The target is an IDEAL domain-containing protein from Halobacillus. Its site combines one face of a helix with neighbouring strands and loops, and the binder is an antibody Fv.

Target sequence: MQECLFVVKSFTYEKGSRECSCHQTIRFEKGDRLHIVQNPYAVANRGWYVLVRRNEEGAFPMSARFVQDLYDKRAVYTKMDVQLALNYYTYKINQALESKDEQSFRTHAGLHARFSGYLEDRLVKGV

Starting design: VH: QVQLVQSGAEVKKPGASVKVSCKAFGYTSLLSSTHWVRQAPGQGLEWVGWILIFGGFTNYAQKFQGRVTMTRDTSISTAYMELSRLRSDDTAVYYCARWTVWQMPLHIWGQGTMVTVSS VL: DIQMTQSPSSVSASVGDRVTIACRASESVSSFLNWYQQRPGKAPQLLIYAASNLYSGVPSRFSGSGSGTDFTLTINSLQPEDFATYYCQQYLSQPWTFGGGTKLEIK

Numbering runs sequentially along each chain, and residues not marked heavy-chain or light-chain belong to the target. All structures, and all verdicts on whether a mutation helps binding, are computed rather than measured. Each step is compared with the working design, the best so far, beginning with the starting design.

What does heavy-chain F54L, in CDR-H2, do?

Result: It scores far below the working design. Phenylalanine rests against Glu3, Cys4, Leu5, Ile36 and Thr78, whereas the leucine variant cannot be placed reliably. This largely nonpolar patch may need a broad, flat ring.

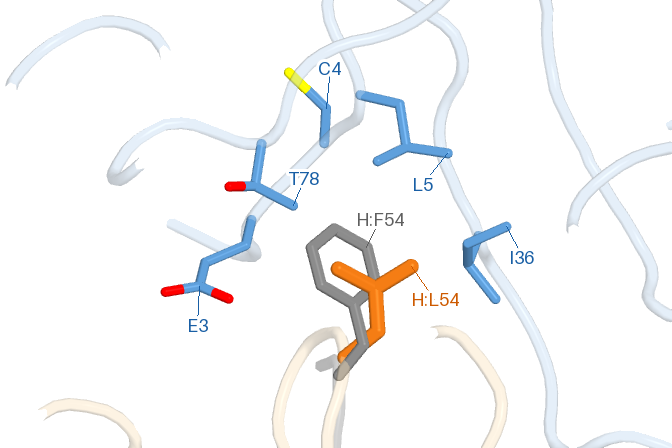
Heavy-chain F54L, with the old side chain gray, the new one orange, and target residues including Leu5 and Ile36 blue. In every panel, a dashed line is a polar contact in that particular model; only those that persist from model to model count as bonds in the text.

How do heavy-chain L30E and W50V fare together?

Result: The pair scores far below the working design, with no dependable model of the complex. The CDR-H1 leucine ordinarily meets Leu5 and Tyr71, and the CDR-H2 tryptophan covers Asn39 and Pro40. Either burying a charge or losing the large ring could be responsible.

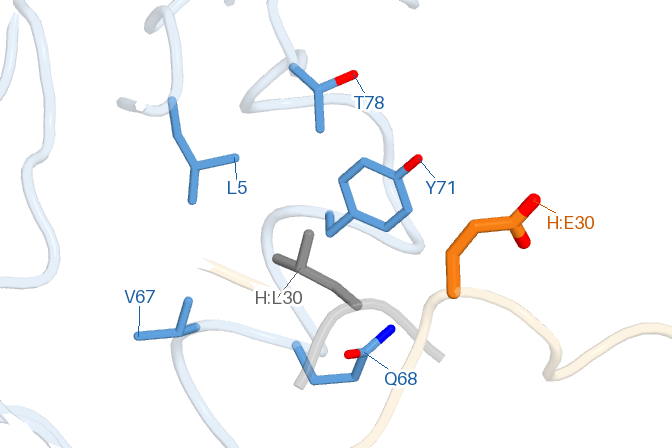
Heavy-chain L30E, overlaid on the earlier pose near Leu5 and Tyr71.

What about adding a hydroxyl through heavy-chain F54Y?

Result: This scores below the working design. Tyrosine keeps the phenylalanine's neighbours and hydrogen-bonds to the Cys4 backbone, but heavy-chain Gly55 loses its backbone bond to Glu3. Accommodating the hydroxyl may cost more than the new bond returns.

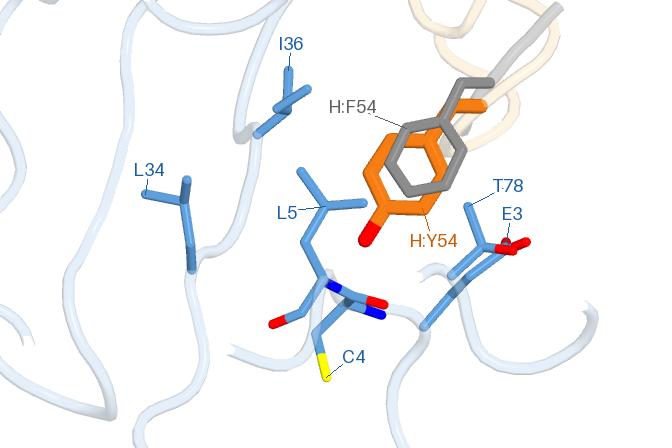
Heavy-chain F54Y among Glu3, Cys4, Leu5 and Ile36.

Does heavy-chain T58S, in CDR-H2, matter?

Result: It scores about level with the working design and is not kept. Both residues bond to Asn39 through their backbone, so threonine's methyl group appears dispensable.

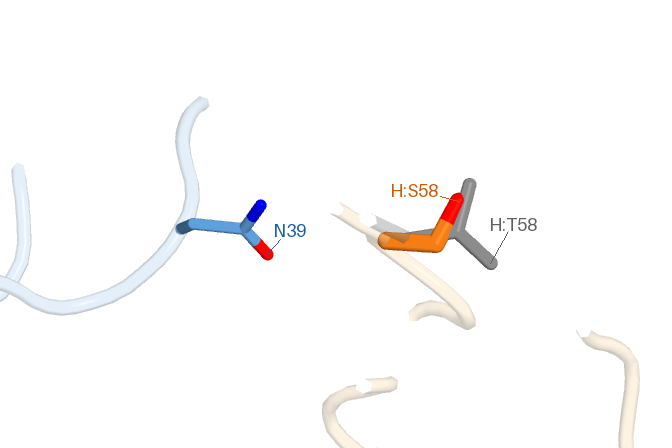
Heavy-chain T58S beside Asn39.

What follows from light-chain Y91F, in CDR-L3?

Result: The variant scores roughly even with the working design, so tyrosine stays. Either ring lies against Trp48, suggesting that the hydroxyl adds little. Heavy-chain Val101 loses its backbone bond to Trp48 without evident cost.

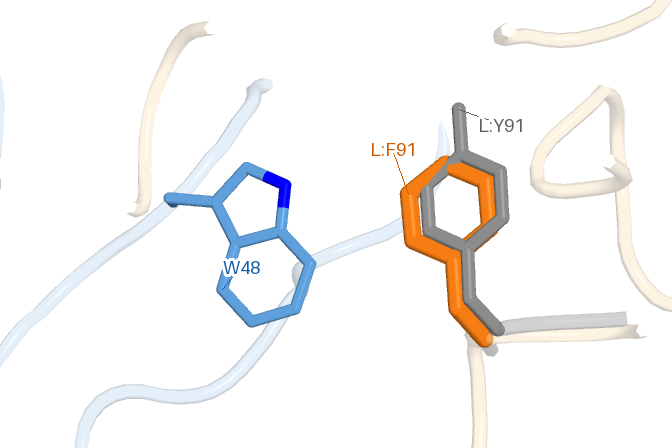
Light-chain Y91F beside Trp48.

What happens when heavy-chain G55Q accompanies heavy-chain W102S?

Result: Together they score below the working design. Beforehand, the CDR-H2 glycine's backbone bonds to Glu3, and the CDR-H3 tryptophan leans on Arg65 and Gln68. The variant's placement is uncertain, and this step alone cannot separate the two mutations.

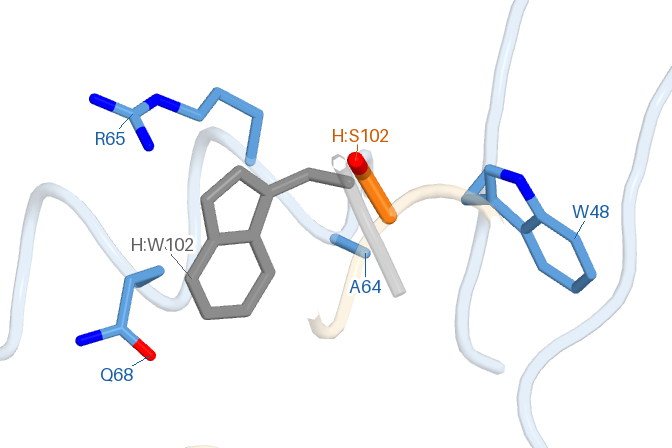
Heavy-chain W102S, overlaid on the earlier pose near Arg65 and Gln68.

How does heavy-chain Y27F with heavy-chain F57E compare?

Result: It scores far below the working design and yields no trustworthy pose. The CDR-H1 tyrosine only grazes Gln68 and Asp72, while the CDR-H2 phenylalanine spans Ile36, Val37, Gln38 and Asn39. Trading that ring for a charge seems the likelier cause, though neither mutation is isolated.

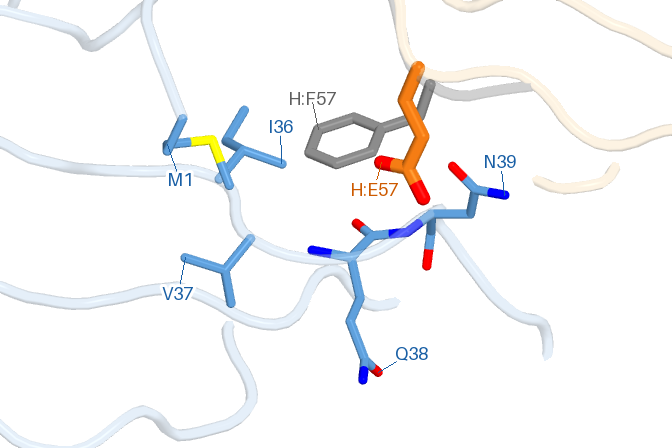
Heavy-chain F57E, overlaid on the earlier pose along Ile36 to Asn39.

What is the effect of heavy-chain W50L?

Result: Leucine scores below the working design's tryptophan. It still reaches Asn39 but no longer Pro40, and heavy-chain Phe57 loses contact with Asn39. Aromatic faces stack well on proline, which may explain the preference.

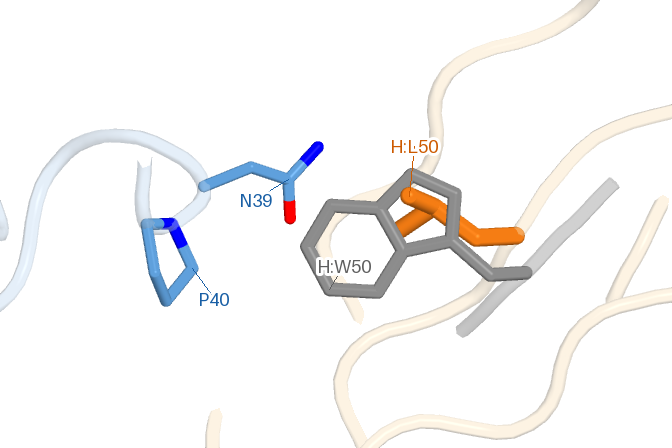
Heavy-chain W50L with Asn39 and Pro40.

Where do heavy-chain L31W and L52I land?

Result: They score below the working design, and the new contacts cannot be read reliably. The original CDR-H1 leucine sits against Ala64 and Val67 on the helix, and the CDR-H2 leucine against Pro40. Tryptophan might crowd the helix, or isoleucine's branching might fit poorly.

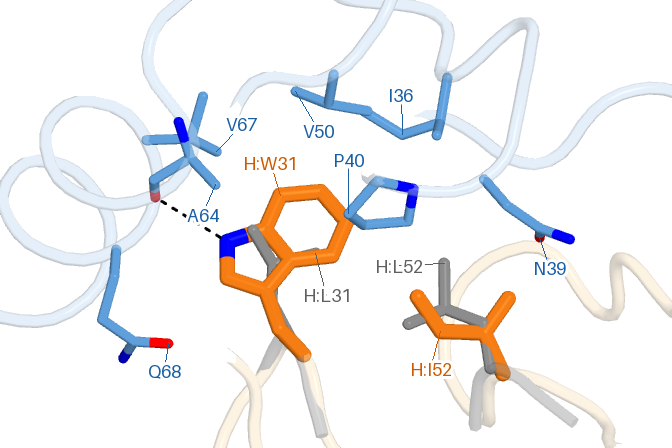
Heavy-chain L31W and L52I with Pro40, Ala64 and Val67.

What does heavy-chain W102S do alone?

Result: It scores above the working design and is carried forward. Serine retains contact with Arg65 and Gln68, adds Ala64, and bonds through its backbone to Arg65. Heavy-chain Ser29 gains a hydrogen bond to Gln68, while heavy-chain Val101 loses its backbone bond to Trp48. A small side chain probably lets the loop settle against the helix. This also points to heavy-chain G55Q as the liability in the earlier pairing.

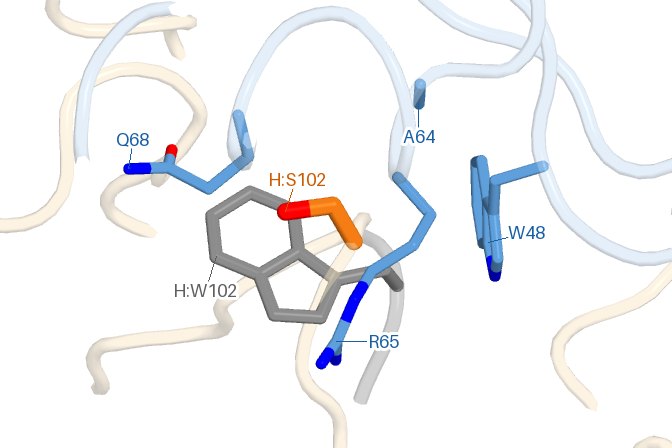
Heavy-chain W102S with Ala64, Arg65 and Gln68.

How do heavy-chain L52V and V101L perform?

Result: The combination scores below the working design. The shortened CDR-H2 residue still meets Pro40, the lengthened CDR-H3 residue still meets Pro40 and Trp48, and heavy-chain Trp50 gains contact with Trp48. These contacts do not explain the decline.

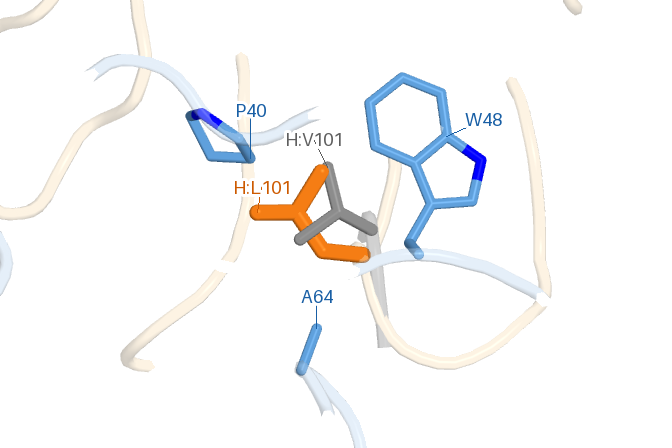
Heavy-chain V101L with Pro40, Trp48 and Ala64.

What comes of heavy-chain Q103E, in CDR-H3?

Result: It scores about the same as the working design and is set aside. Glutamine merely brushes Arg65, whereas glutamate forms a salt bridge with it, and heavy-chain Ser29 loses its bond to Gln68. That loss, or the cost of stripping water from the charges, may cancel the benefit.

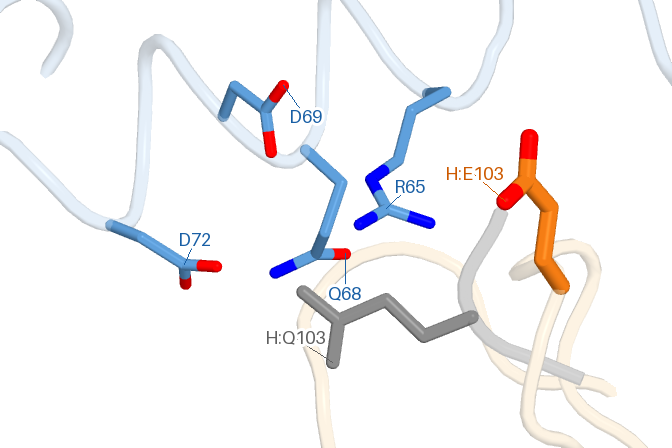
Heavy-chain Q103E near Arg65, Gln68 and Asp69.

What if heavy-chain F57M is introduced?

Result: Methionine scores far below the working design, leaving no credible pose. The phenylalanine it replaces lies along Gln2 and Ile36 to Asn39. Hydrophobic character alone seems insufficient here, and a rigid ring may be needed.

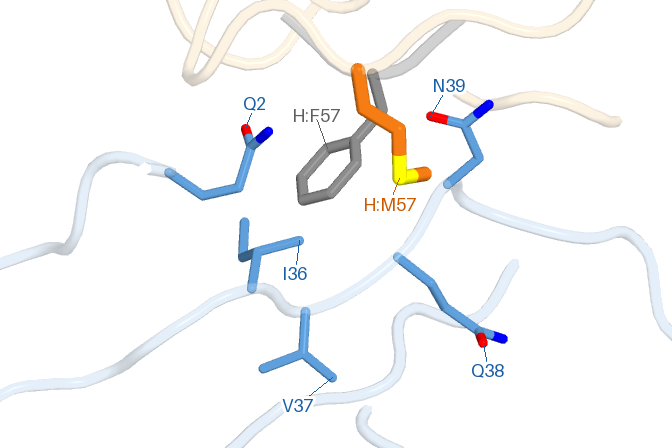
Heavy-chain F57M, overlaid on the earlier pose by Gln2 and Ile36 to Asn39.

How does the design respond to heavy-chain G55R?

Result: The variant scores far below the working design and cannot be positioned with confidence. Glycine makes only glancing contact with Glu3 at this stage, so its value may lie in permitting a tight turn or leaving room. Either would also fit the glutamine variant.

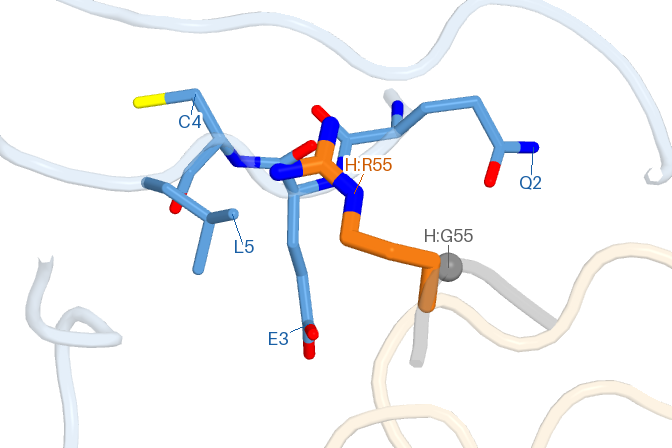
Heavy-chain G55R, overlaid on the earlier pose near Gln2 to Leu5.

What do heavy-chain M104P and P105A do to CDR-H3?

Result: They score above the working design, and both are kept. Neither original residue touches the target consistently, nor does the alanine, but the new proline rests on Trp48. Heavy-chain Trp99 gains Pro40, while heavy-chain Val101 leaves Trp48 and heavy-chain Ser29 loses its bond to Gln68. Shifting the proline plausibly reshapes the loop, though the credit belongs to the pair.

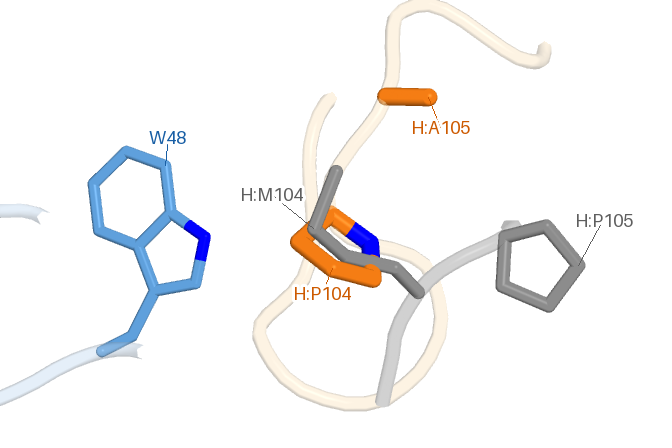
Heavy-chain M104P and P105A with Trp48.

How does light-chain Y91D fare?

Result: Aspartate scores above the working design and is adopted. Like tyrosine, it contacts Trp48. Light-chain Ser30 gains a hydrogen bond to the Asn45 backbone, light-chain Phe32 trades Ala44 for Gly47, and the backbone bond to Asn39 passes from heavy-chain Thr58 to heavy-chain Phe57. Since phenylalanine makes little difference here, a shorter, more polar residue may be what lets the light chain settle differently.

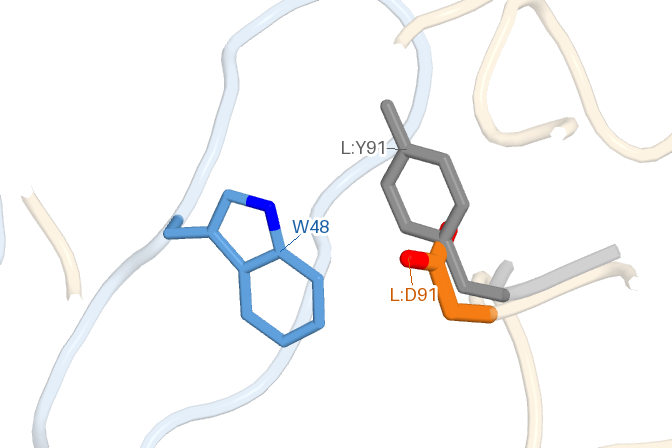
Light-chain Y91D beside Trp48.

The best design of the series carries heavy-chain W102S, M104P and P105A with light-chain Y91D, and it scores far above the start, with a confidently predicted interface.

Final design: VH: QVQLVQSGAEVKKPGASVKVSCKAFGYTSLLSSTHWVRQAPGQGLEWVGWILIFGGFTNYAQKFQGRVTMTRDTSISTAYMELSRLRSDDTAVYYCARWTVSQPALHIWGQGTMVTVSS VL: DIQMTQSPSSVSASVGDRVTIACRASESVSSFLNWYQQRPGKAPQLLIYAASNLYSGVPSRFSGSGSGTDFTLTINSLQPEDFATYYCQQDLSQPWTFGGGTKLEIK

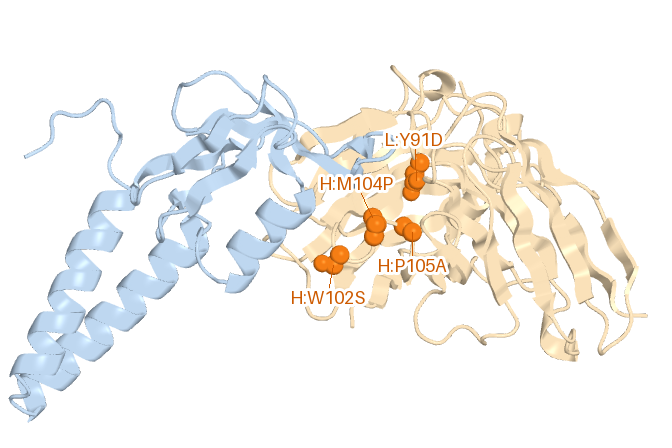
The whole final complex, with the target pale blue, the binder pale orange and side chains that differ from the start as orange spheres.

For this target, the predictions favor an aromatic CDR-H2: heavy-chain Phe54 against Leu5 and Ile36, heavy-chain Phe57 along Ile36 to Asn39, and heavy-chain Trp50 over Pro40. Heavy-chain Gly55 is best left as glycine, beside Glu3, which forms a salt bridge with heavy-chain Arg72. Leucines suit heavy-chain positions 30, 31 and 52, although the evidence there comes only from paired mutations.

At the helix, the models prefer a small polar serine at heavy-chain position 102, hydrogen-bonded to Arg65. Around Trp48 they favor a cradle of heavy-chain Trp99 and Pro104 with light-chain Phe32, Asp91 and Trp96. They argue against swapping the CDR-H2 rings for aliphatic or charged side chains, adding a hydroxyl to heavy-chain Phe54, or placing bulk at heavy-chain positions 55 and 102. An extra hydrogen bond or salt bridge does not by itself ensure better predicted binding.